# Tuning a minibinder against a bacterial GYD domain protein

Target, a GYD domain-containing protein: MATFVTMLRYGEEGIKGVGANRTVAVKEAIKRVGGTFVSGYELLGSYDAMIIVEYPNEQAALKANVELNRLIGVSSNTMIAIPISDSDQDFACFL

Starting binder, 64 residues: SPDEKEWARLIAIAFDLVMEADDKFGGESPEAERIRDRLSRAIRRNNLAGMRRYIALLRRVIAQ

This is the structural model for those sequences.
């Protein structure tokens, strides 16, 4: 399992009950590829939402994002995320 | 609501079927691709009857 950050843009305005139905569809796409929805945020700016997801691998993340785009018109930009909390301690051994 | 619960049930089935169609056809079945486009439109419009119709058709295409 690895952590990913996905930035979302909503493509179509036609989904009735847009916020709730969109969230359900996003969570179902994640579940179907063996992922775990961790958290999500509605954004003000060029992206509409950001989600944090755990996927078994990058192929699962890609498959979920492709199917979301094709079925509900949501576009995505996904990045692998690595915790930074302990990184400074690890650098000390190489200086 | 009953409609929201039915929509959620149908969307889970839809993701299963489109992934199964991709595994079987690799995007090379024009019939499967047309049906999934119509399914997508039904989903985006909250058209439960359309979702059921195109789910059933996609199952038939996959079963062939």
């Amino acid at each position: 399992m690895a952590t990913f950050v996905t930035m979302l843009r909503y493509g179509e305005e036609g989904i009735k009950g847009v916020g709730a139905n969109r969230t359900v569809a996003v969570k179902e796409a994640i579940k179907r590829v063996g992922g775990t929805f961790v958290s999500g945020y509605e954004l003000l700016g060029s992206y509409d939402a950001m989600i944090i997801v755990e996927y078994p691998n990058e192929q699962a993340a890609l498959k979920a994002n492709v199917e979301l785009n094709r079925l509900i018109g949501v576009s995505s930009n996904t990045m692998i995320a690595i915790p930074i909390s302990d990184s400074d301690q690890d650098f000390a051994c190489f200086l | 609501s009953p409609d929201e619960k039915e929509w959620a049930r149908l969307i889970a089935i839809a993701f299963d079927l489109v992934m199964e169609a991709d595994d079987k056809f690799g995007g090379e079945s024009p019939e499967a691709e047309r049906i999934r486009d119509r399914l997508s439109r039904a989903i985006r419009r909250n058209n439960l009857a359309g979702m059921r119709r195109y789910i059933a058709l996609l199952r038939r295409v996959i079963a062939q």

The site is mostly helical. The target offers nonpolar side chains at Val24, Ala25, Ala29, Leu71 and Ile72, and charged ones at Glu28, Arg32, Lys63, Glu67 and Arg70. The binder meets it with two helices and an adjoining loop.

All structures and binding effects here are computed, not measured, and may be mistaken. Each variant is compared with the reference, the best design so far. Substitutions are always in the binder and are carried forward only where stated.

## Asp22→Gly/Arg45→Glu

Asp22, in helix 1, forms a salt bridge with target Arg70 and lies near target Glu67. Arg45, in helix 2, has no steady partner. The pair is predicted to weaken affinity sharply, and no reliable pose emerges. Removing the bridge may be responsible, but the charge reversal at 45 could also contribute.

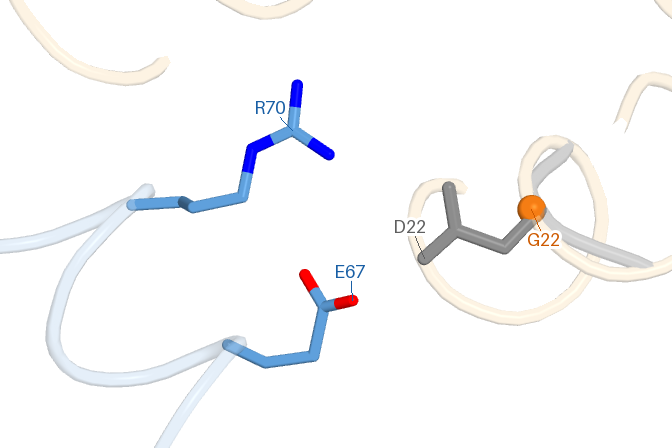
Asp22→Gly, overlaid on the reference pose by target Glu67 and Arg70, with the old side chain gray, the new orange and target residues blue. The close-ups each come from a single predicted structure, whose polar contacts are dashed; the text follows the consensus of the predictions, so the two can differ.

## Ala12→Pro

Ala12, in helix 1, rests against target Glu28. For this substitution, the model expects binding to fall. Proline keeps that contact and binder Ile11 reaches target Val24, but binder Trp7, Val18 and Met19 lose target Ala25, Leu71 and Val33, respectively. Proline lacks a backbone hydrogen-bond donor and may reseat the helix in a way that suits these neighbors poorly.

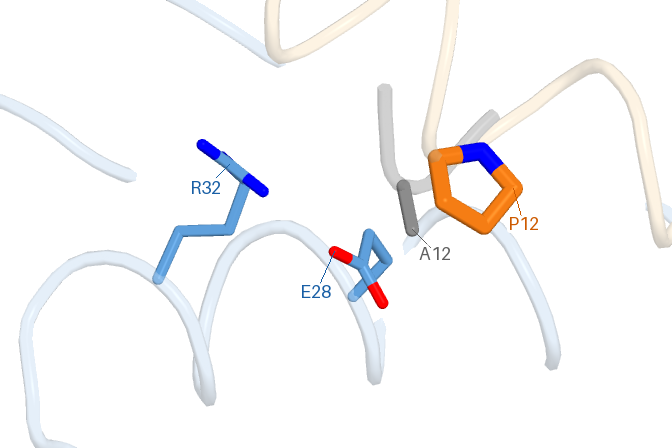
Ala12→Pro near target Glu28 and Arg32.

## Arg36→His

Arg36, in helix 2, pairs with target Glu67 and lies against the like-charged target Arg70. If the binder takes on histidine, its engagement will likely be preserved. His36 hydrogen-bonds to both residues and still touches Arg70. Losing an attraction and a repulsion together may come out even.

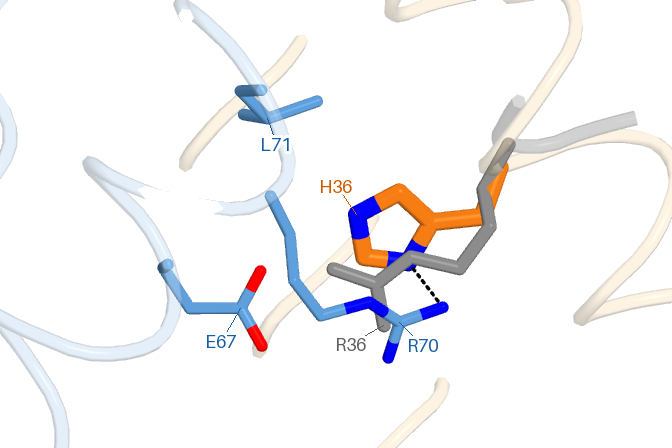
Arg36→His with target Glu67, Arg70 and Leu71.

## Val18→Thr

Binder Val18, in helix 1, contacts target Leu71. Threonine leaves predicted affinity about as it is. Similar in shape to valine, it keeps the contact and adds a hydrogen bond to target Glu67, which perhaps just repays the cost of taking its hydroxyl out of water.

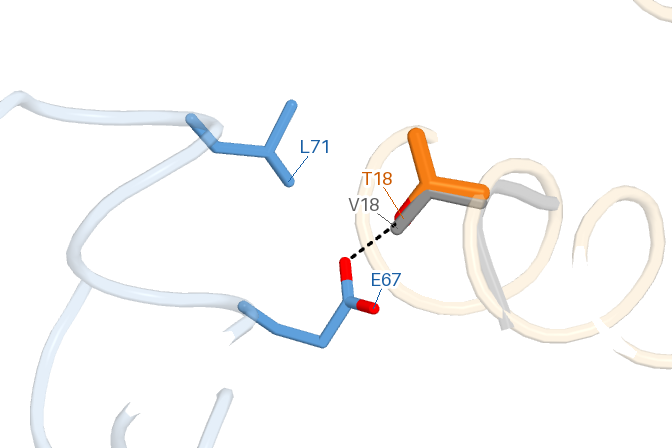
Val18→Thr beside target Glu67 and Leu71.

## Ile11→Met/Ser40→His

Ile11, in helix 1, touches target Ala25 and Glu28. Ser40, in helix 2, sits against target Leu71 and hydrogen-bonds to the backbone of target Arg70 and Leu71. The model expects binding to fall steeply, and cannot place the binder with confidence. Histidine may be too bulky so close to the backbone, though methionine could share the blame.

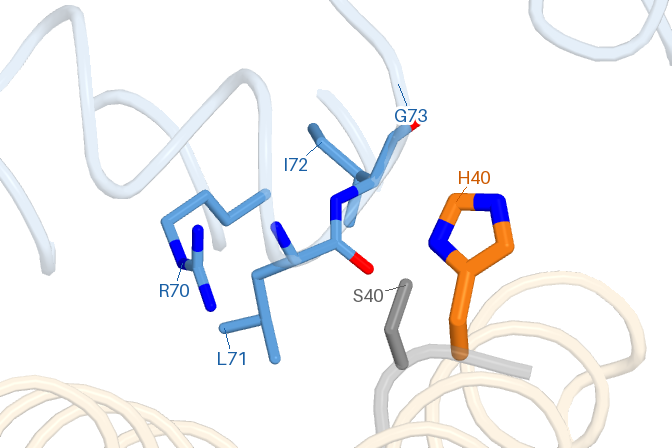
Ser40→His facing target Arg70, Leu71, Ile72 and Gly73.

## Asn46→Ser

Asn46, in the loop after helix 2, hydrogen-bonds to target Asn21. With serine here, engagement will likely hold. The shorter side chain only grazes Asn21, which suggests that this peripheral bond contributes little.

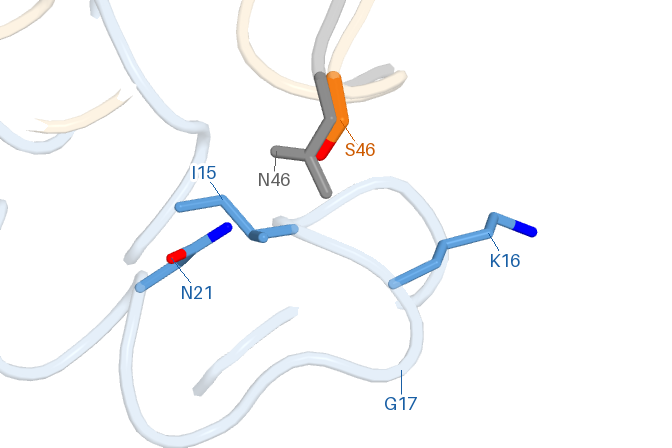
Asn46→Ser near target Gly17 and Asn21.

## Asp22→Gly

The aspartate that bridges to target Arg70 is now replaced on its own. The predicted effect is weaker affinity, again without a dependable pose. Glycine both removes the charge and tends to loosen a helix, so either may matter. The loss is smaller than with Arg45→Glu alongside, hinting that the reversal had its own cost.

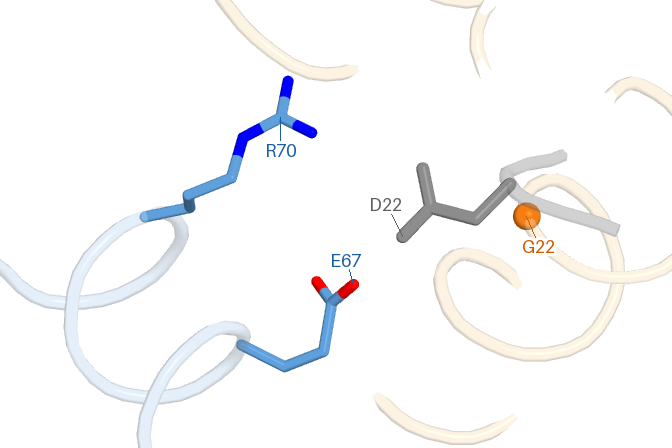
Asp22→Gly with target Glu67 and Arg70.

## Ser40→Gly/Asn46→Gly

Ser40 bonds to the target backbone at Arg70 and Leu71, and Asn46 to target Asn21. For the two glycines, the model expects binding to drop. Gly40 makes only slight contact and Gly46 none that lasts. Binder Ile43 gains target Ile72, but binder Trp7 and Met19 lose some packing. Since position 46 tolerated serine, the missing Ser40 hydroxyl is the likelier cause, although it is not isolated here.

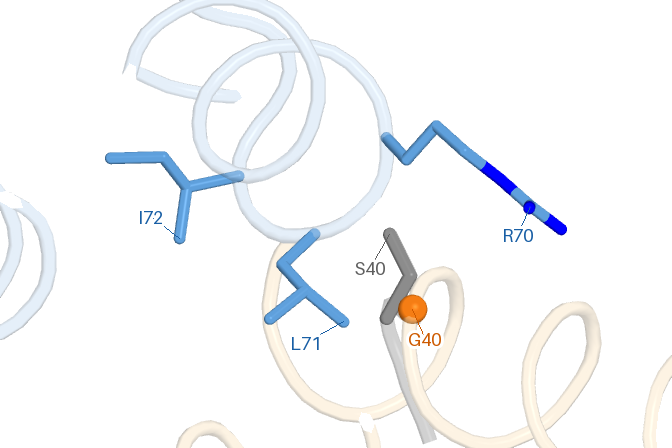
Ser40→Gly beside target Arg70, Leu71 and Ile72.

## Met19→Glu/Ile43→Val

Met19, in helix 1, lies against target Arg32, Val33, Lys63 and Glu67. Ile43, in helix 2, contacts target Leu71. If the binder takes on both substitutions, its engagement will likely be enhanced, and this variant becomes the reference.

Glu19 forms salt bridges with Arg32 and Lys63, despite the nearby negative Glu67. Val43 only brushes Leu71 and target Ile72, while binder Ile11 and Ala14 gain Leu71 and binder Val18 loses it. A carboxylate plausibly suits two positive neighbors better than methionine does, and valine may let the helices settle differently. Neither can be credited alone.

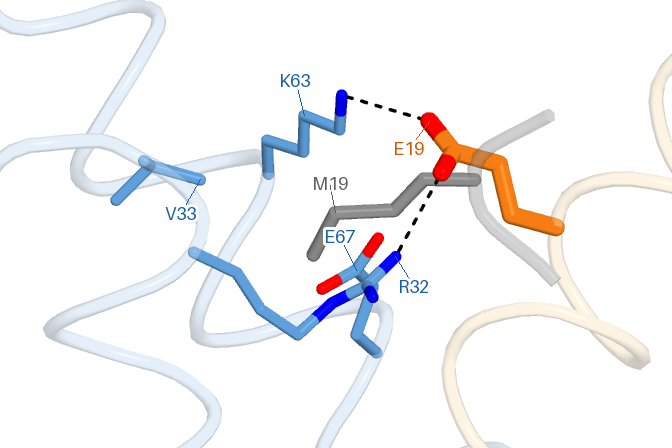
Met19→Glu among target Arg32, Val33, Lys63 and Glu67.

## Leu39→Pro

In the new reference, Leu39 of helix 2 rests on target Leu71. Proline is predicted to weaken affinity greatly, and no convincing pose is found. It probably spoils a close nonpolar fit and may also distort the helix just before Ser40.

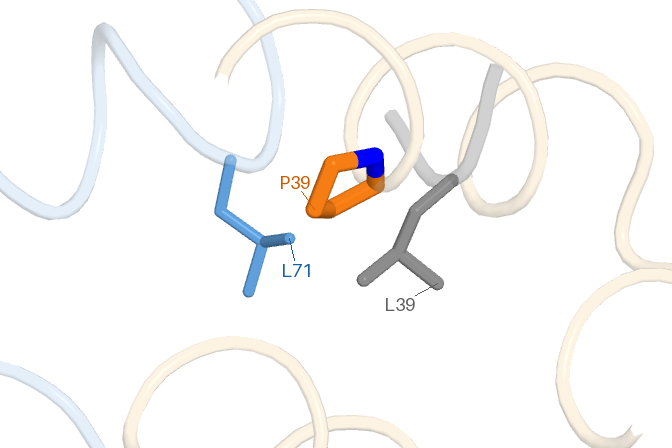
Leu39→Pro, overlaid on the reference pose next to target Leu71.

## Ile11→Leu/Ala42→Gly

Ile11 now touches target Ala25 and Leu71, while Ala42, in helix 2, has no steady target contact. The model expects binding to fall sharply, with the binder's placement uncertain. Leucine branches farther from the backbone than isoleucine and may fit differently, and glycine may weaken the helix. Their effects cannot be separated.

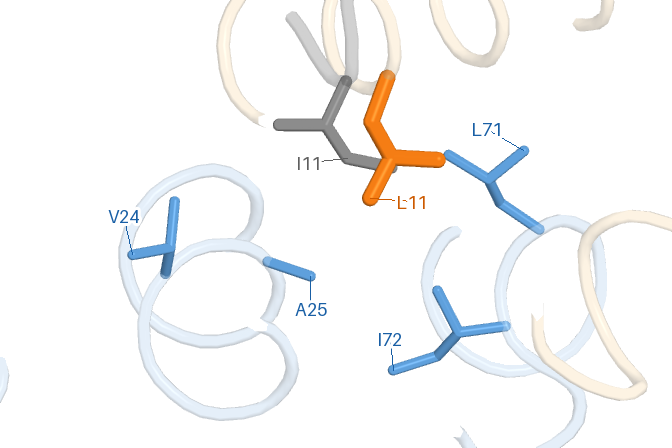
Ile11→Leu, overlaid on the reference pose by target Val24, Ala25, Leu71 and Ile72.

## Arg44→Ile

Arg44, near the end of helix 2, lies against target Gly14 and Ile72. With isoleucine, engagement will likely be stronger, and the substitution is carried forward. Ile44 keeps the Ile72 contact, and the backbone of binder Val43 gains a hydrogen bond to target Asn21. Binder Ile11 picks up target Glu28 as binder Trp7 loses target Ala25. A compact nonpolar side chain probably suits Ile72 better than a long, charged one.

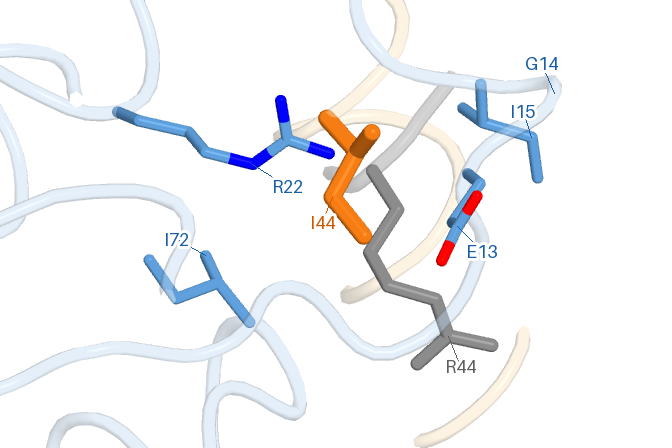
Arg44→Ile near target Glu13, Gly14, Ile15 and Ile72.

## Ala12→Pro

Ala12 still contacts target Glu28, but the binder now carries Glu19, Val43 and Ile44. Here proline improves predicted affinity, and the variant becomes the reference. Pro12 touches Glu28 as before, and the hydrogen bond from binder Val43 to target Asn21 disappears. These contacts do not explain the gain. The reversal from the earlier result suggests that proline's effect depends on the surrounding interface.

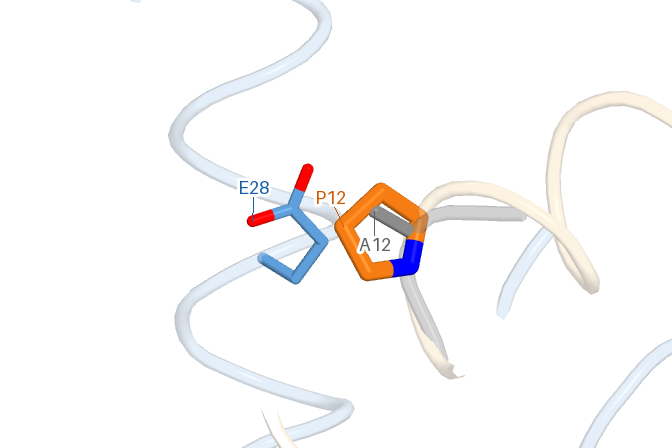
Ala12→Pro against target Glu28.

## Ile11→Leu/Ile44→Arg

In this reference, Ile11 touches target Glu28. Ile44 contacts target Glu13, Gly14 and Ile72 and shares a backbone hydrogen bond with target Val18. For the pair, the model expects binding to decline. Leu11 adds target Val24 and Ala25, while binder Phe15 loses Ala25. Arg44 gains a salt bridge to Glu13 but gives up the backbone bond. The new contacts apparently fail to repay those lost.

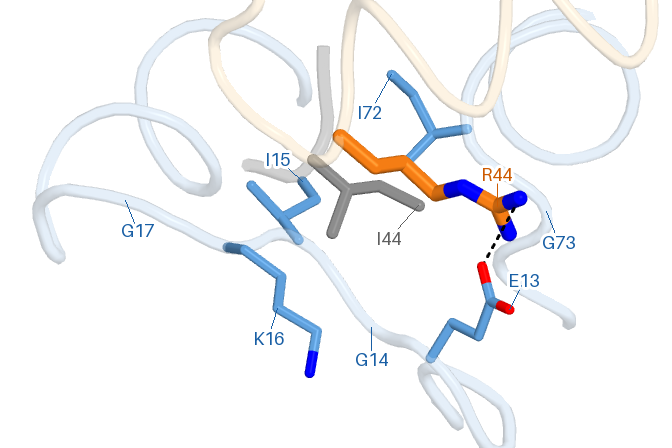
Ile44→Arg with target Glu13, Gly14, Ile72 and Gly73.

## Leu39→Phe

Leu39 sits against target Leu71. If the binder takes on phenylalanine, its engagement will likely be severely impaired. The ring still touches Leu71, and binder Val43 regains its bond to target Asn21, but binder Ala14 loses Leu71 and binder Ile44 loses target Ile72. The larger group may wedge its neighbors away. Together with the proline result, this suggests that shape matters here as well as hydrophobicity.

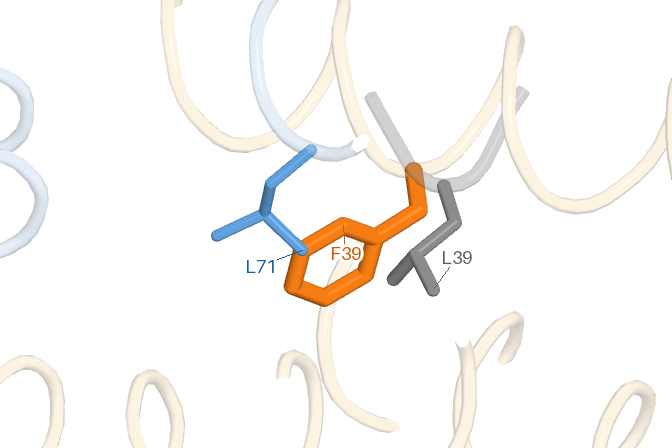
Leu39→Phe against target Leu71.

## Ser40→Val

Ser40 hydrogen-bonds to the backbone of target Leu71. Valine brings a large loss of predicted affinity and leaves the pose unresolved. It cannot make that bond, and its branch may crowd the backbone. A need for a small hydrogen-bond donor would fit the histidine and glycine variants too.

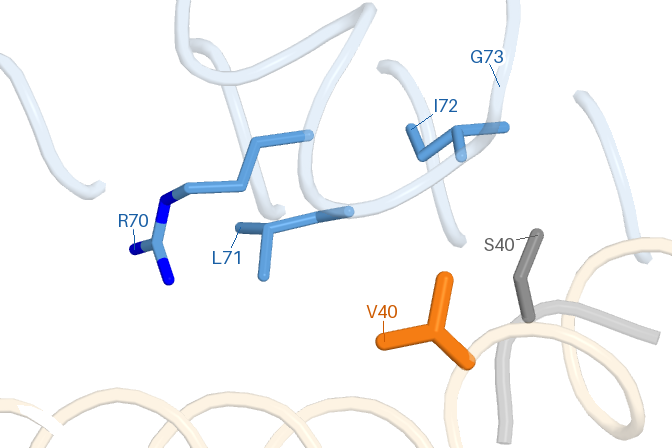
Ser40→Val facing target Arg70, Leu71, Ile72 and Gly73.

## Trp7→Phe

Trp7, early in helix 1, lies on target Asn21 and Val24. For phenylalanine, the model expects binding to hold. Both contacts survive, so a single aromatic ring appears sufficient.

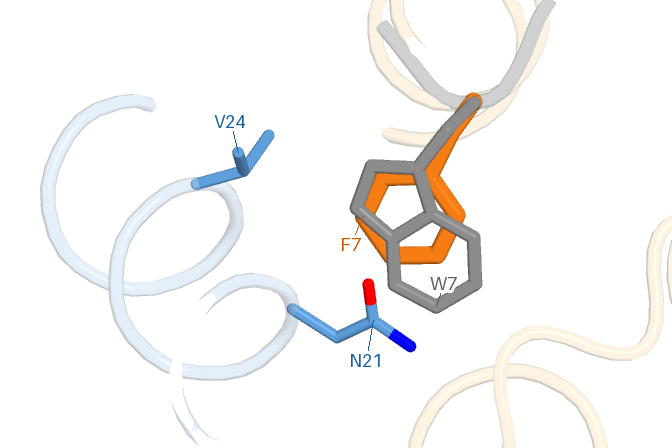
Trp7→Phe beside target Asn21 and Val24.

## Ala8→Asn/Ile11→Leu

Ala8, in helix 1, has no steady partner, and Ile11 contacts target Glu28. With both replaced, engagement will likely be much poorer. Asn8 grazes target Val24, and Leu11 moves onto Val24 and target Ala25. The binder shifts, and its Phe15 loses target Ala25 and Leu68. Leucine may be displacing Phe15, but asparagine, a poor helix former, could contribute as well.

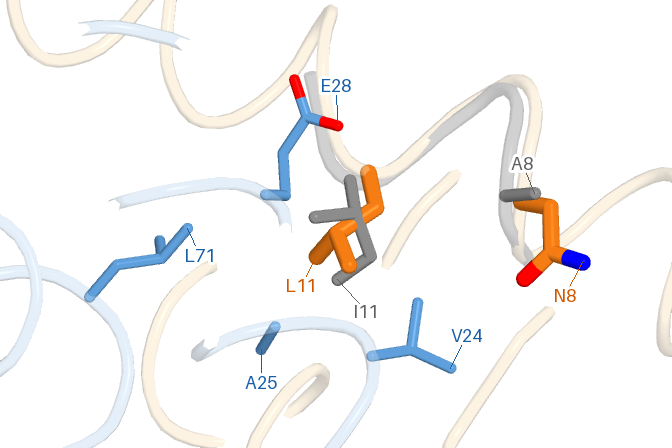
Ala8→Asn/Ile11→Leu near target Val24, Ala25, Glu28 and Leu71.

## Ile44→Arg

Ile44, which contacts target Glu13, Gly14 and Ile72 and bonds to the backbone of target Val18, is now reverted alone. Arginine is predicted to weaken affinity. Of those contacts it keeps only Ile72, while binder Asn46 trades packing for a hydrogen bond with target Asn21. This supports the inference that isoleucine seats the helix end better, and it means Leu11 is not needed to explain the loss in Ile11→Leu/Ile44→Arg.

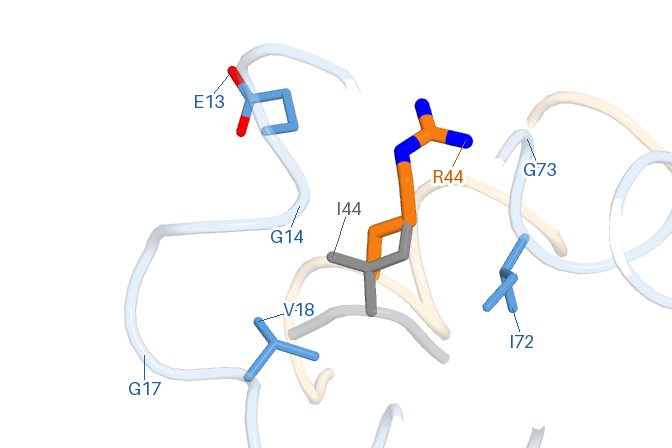
Ile44→Arg near target Glu13, Gly14, Val18 and Ile72.

## The resulting design

The best design carries Ala12→Pro/Met19→Glu/Ile43→Val/Arg44→Ile. It is predicted to bind far better than the starting binder, with a confidently modelled interface.

Final binder: SPDEKEWARLIPIAFDLVEEADDKFGGESPEAERIRDRLSRAVIRNNLAGMRRYIALLRRVIAQ

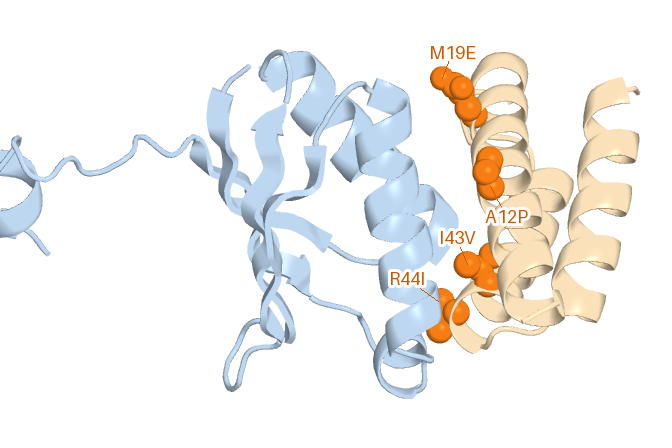
The whole final complex, with the target pale blue, the binder pale orange and the side chains that differ from the start as orange spheres.

## What this target wants

The predictions favor a close nonpolar fit around target Leu71 and Ile72, supplied by binder Ala14, Phe15, Leu39, Val43 and Ile44. Phe15 also reaches across to target Ala25, Ala29 and Leu68, though it was never varied. Position 39 does best with leucine, 44 prefers isoleucine to arginine, and 40 appears to need a small hydroxyl for the target backbone.

They also favor acidic side chains facing the target's positive ones: binder Asp22 and Glu33 at Arg70, Asp16 at Arg32, and Glu19 between Arg32 and Lys63. Of these, only Asp22 was tested alone, and Glu19 arrived together with Val43. The binder tolerates Phe7, Thr18, His36 and Ser46, while Pro12 helps only in the later background.

The substitutions to avoid, by these predictions, are glycine at 22, proline or phenylalanine at 39, and replacements of Ser40. Keeping Ile11 is prudent, since every variant that changed it fared worse, although each carried a second substitution.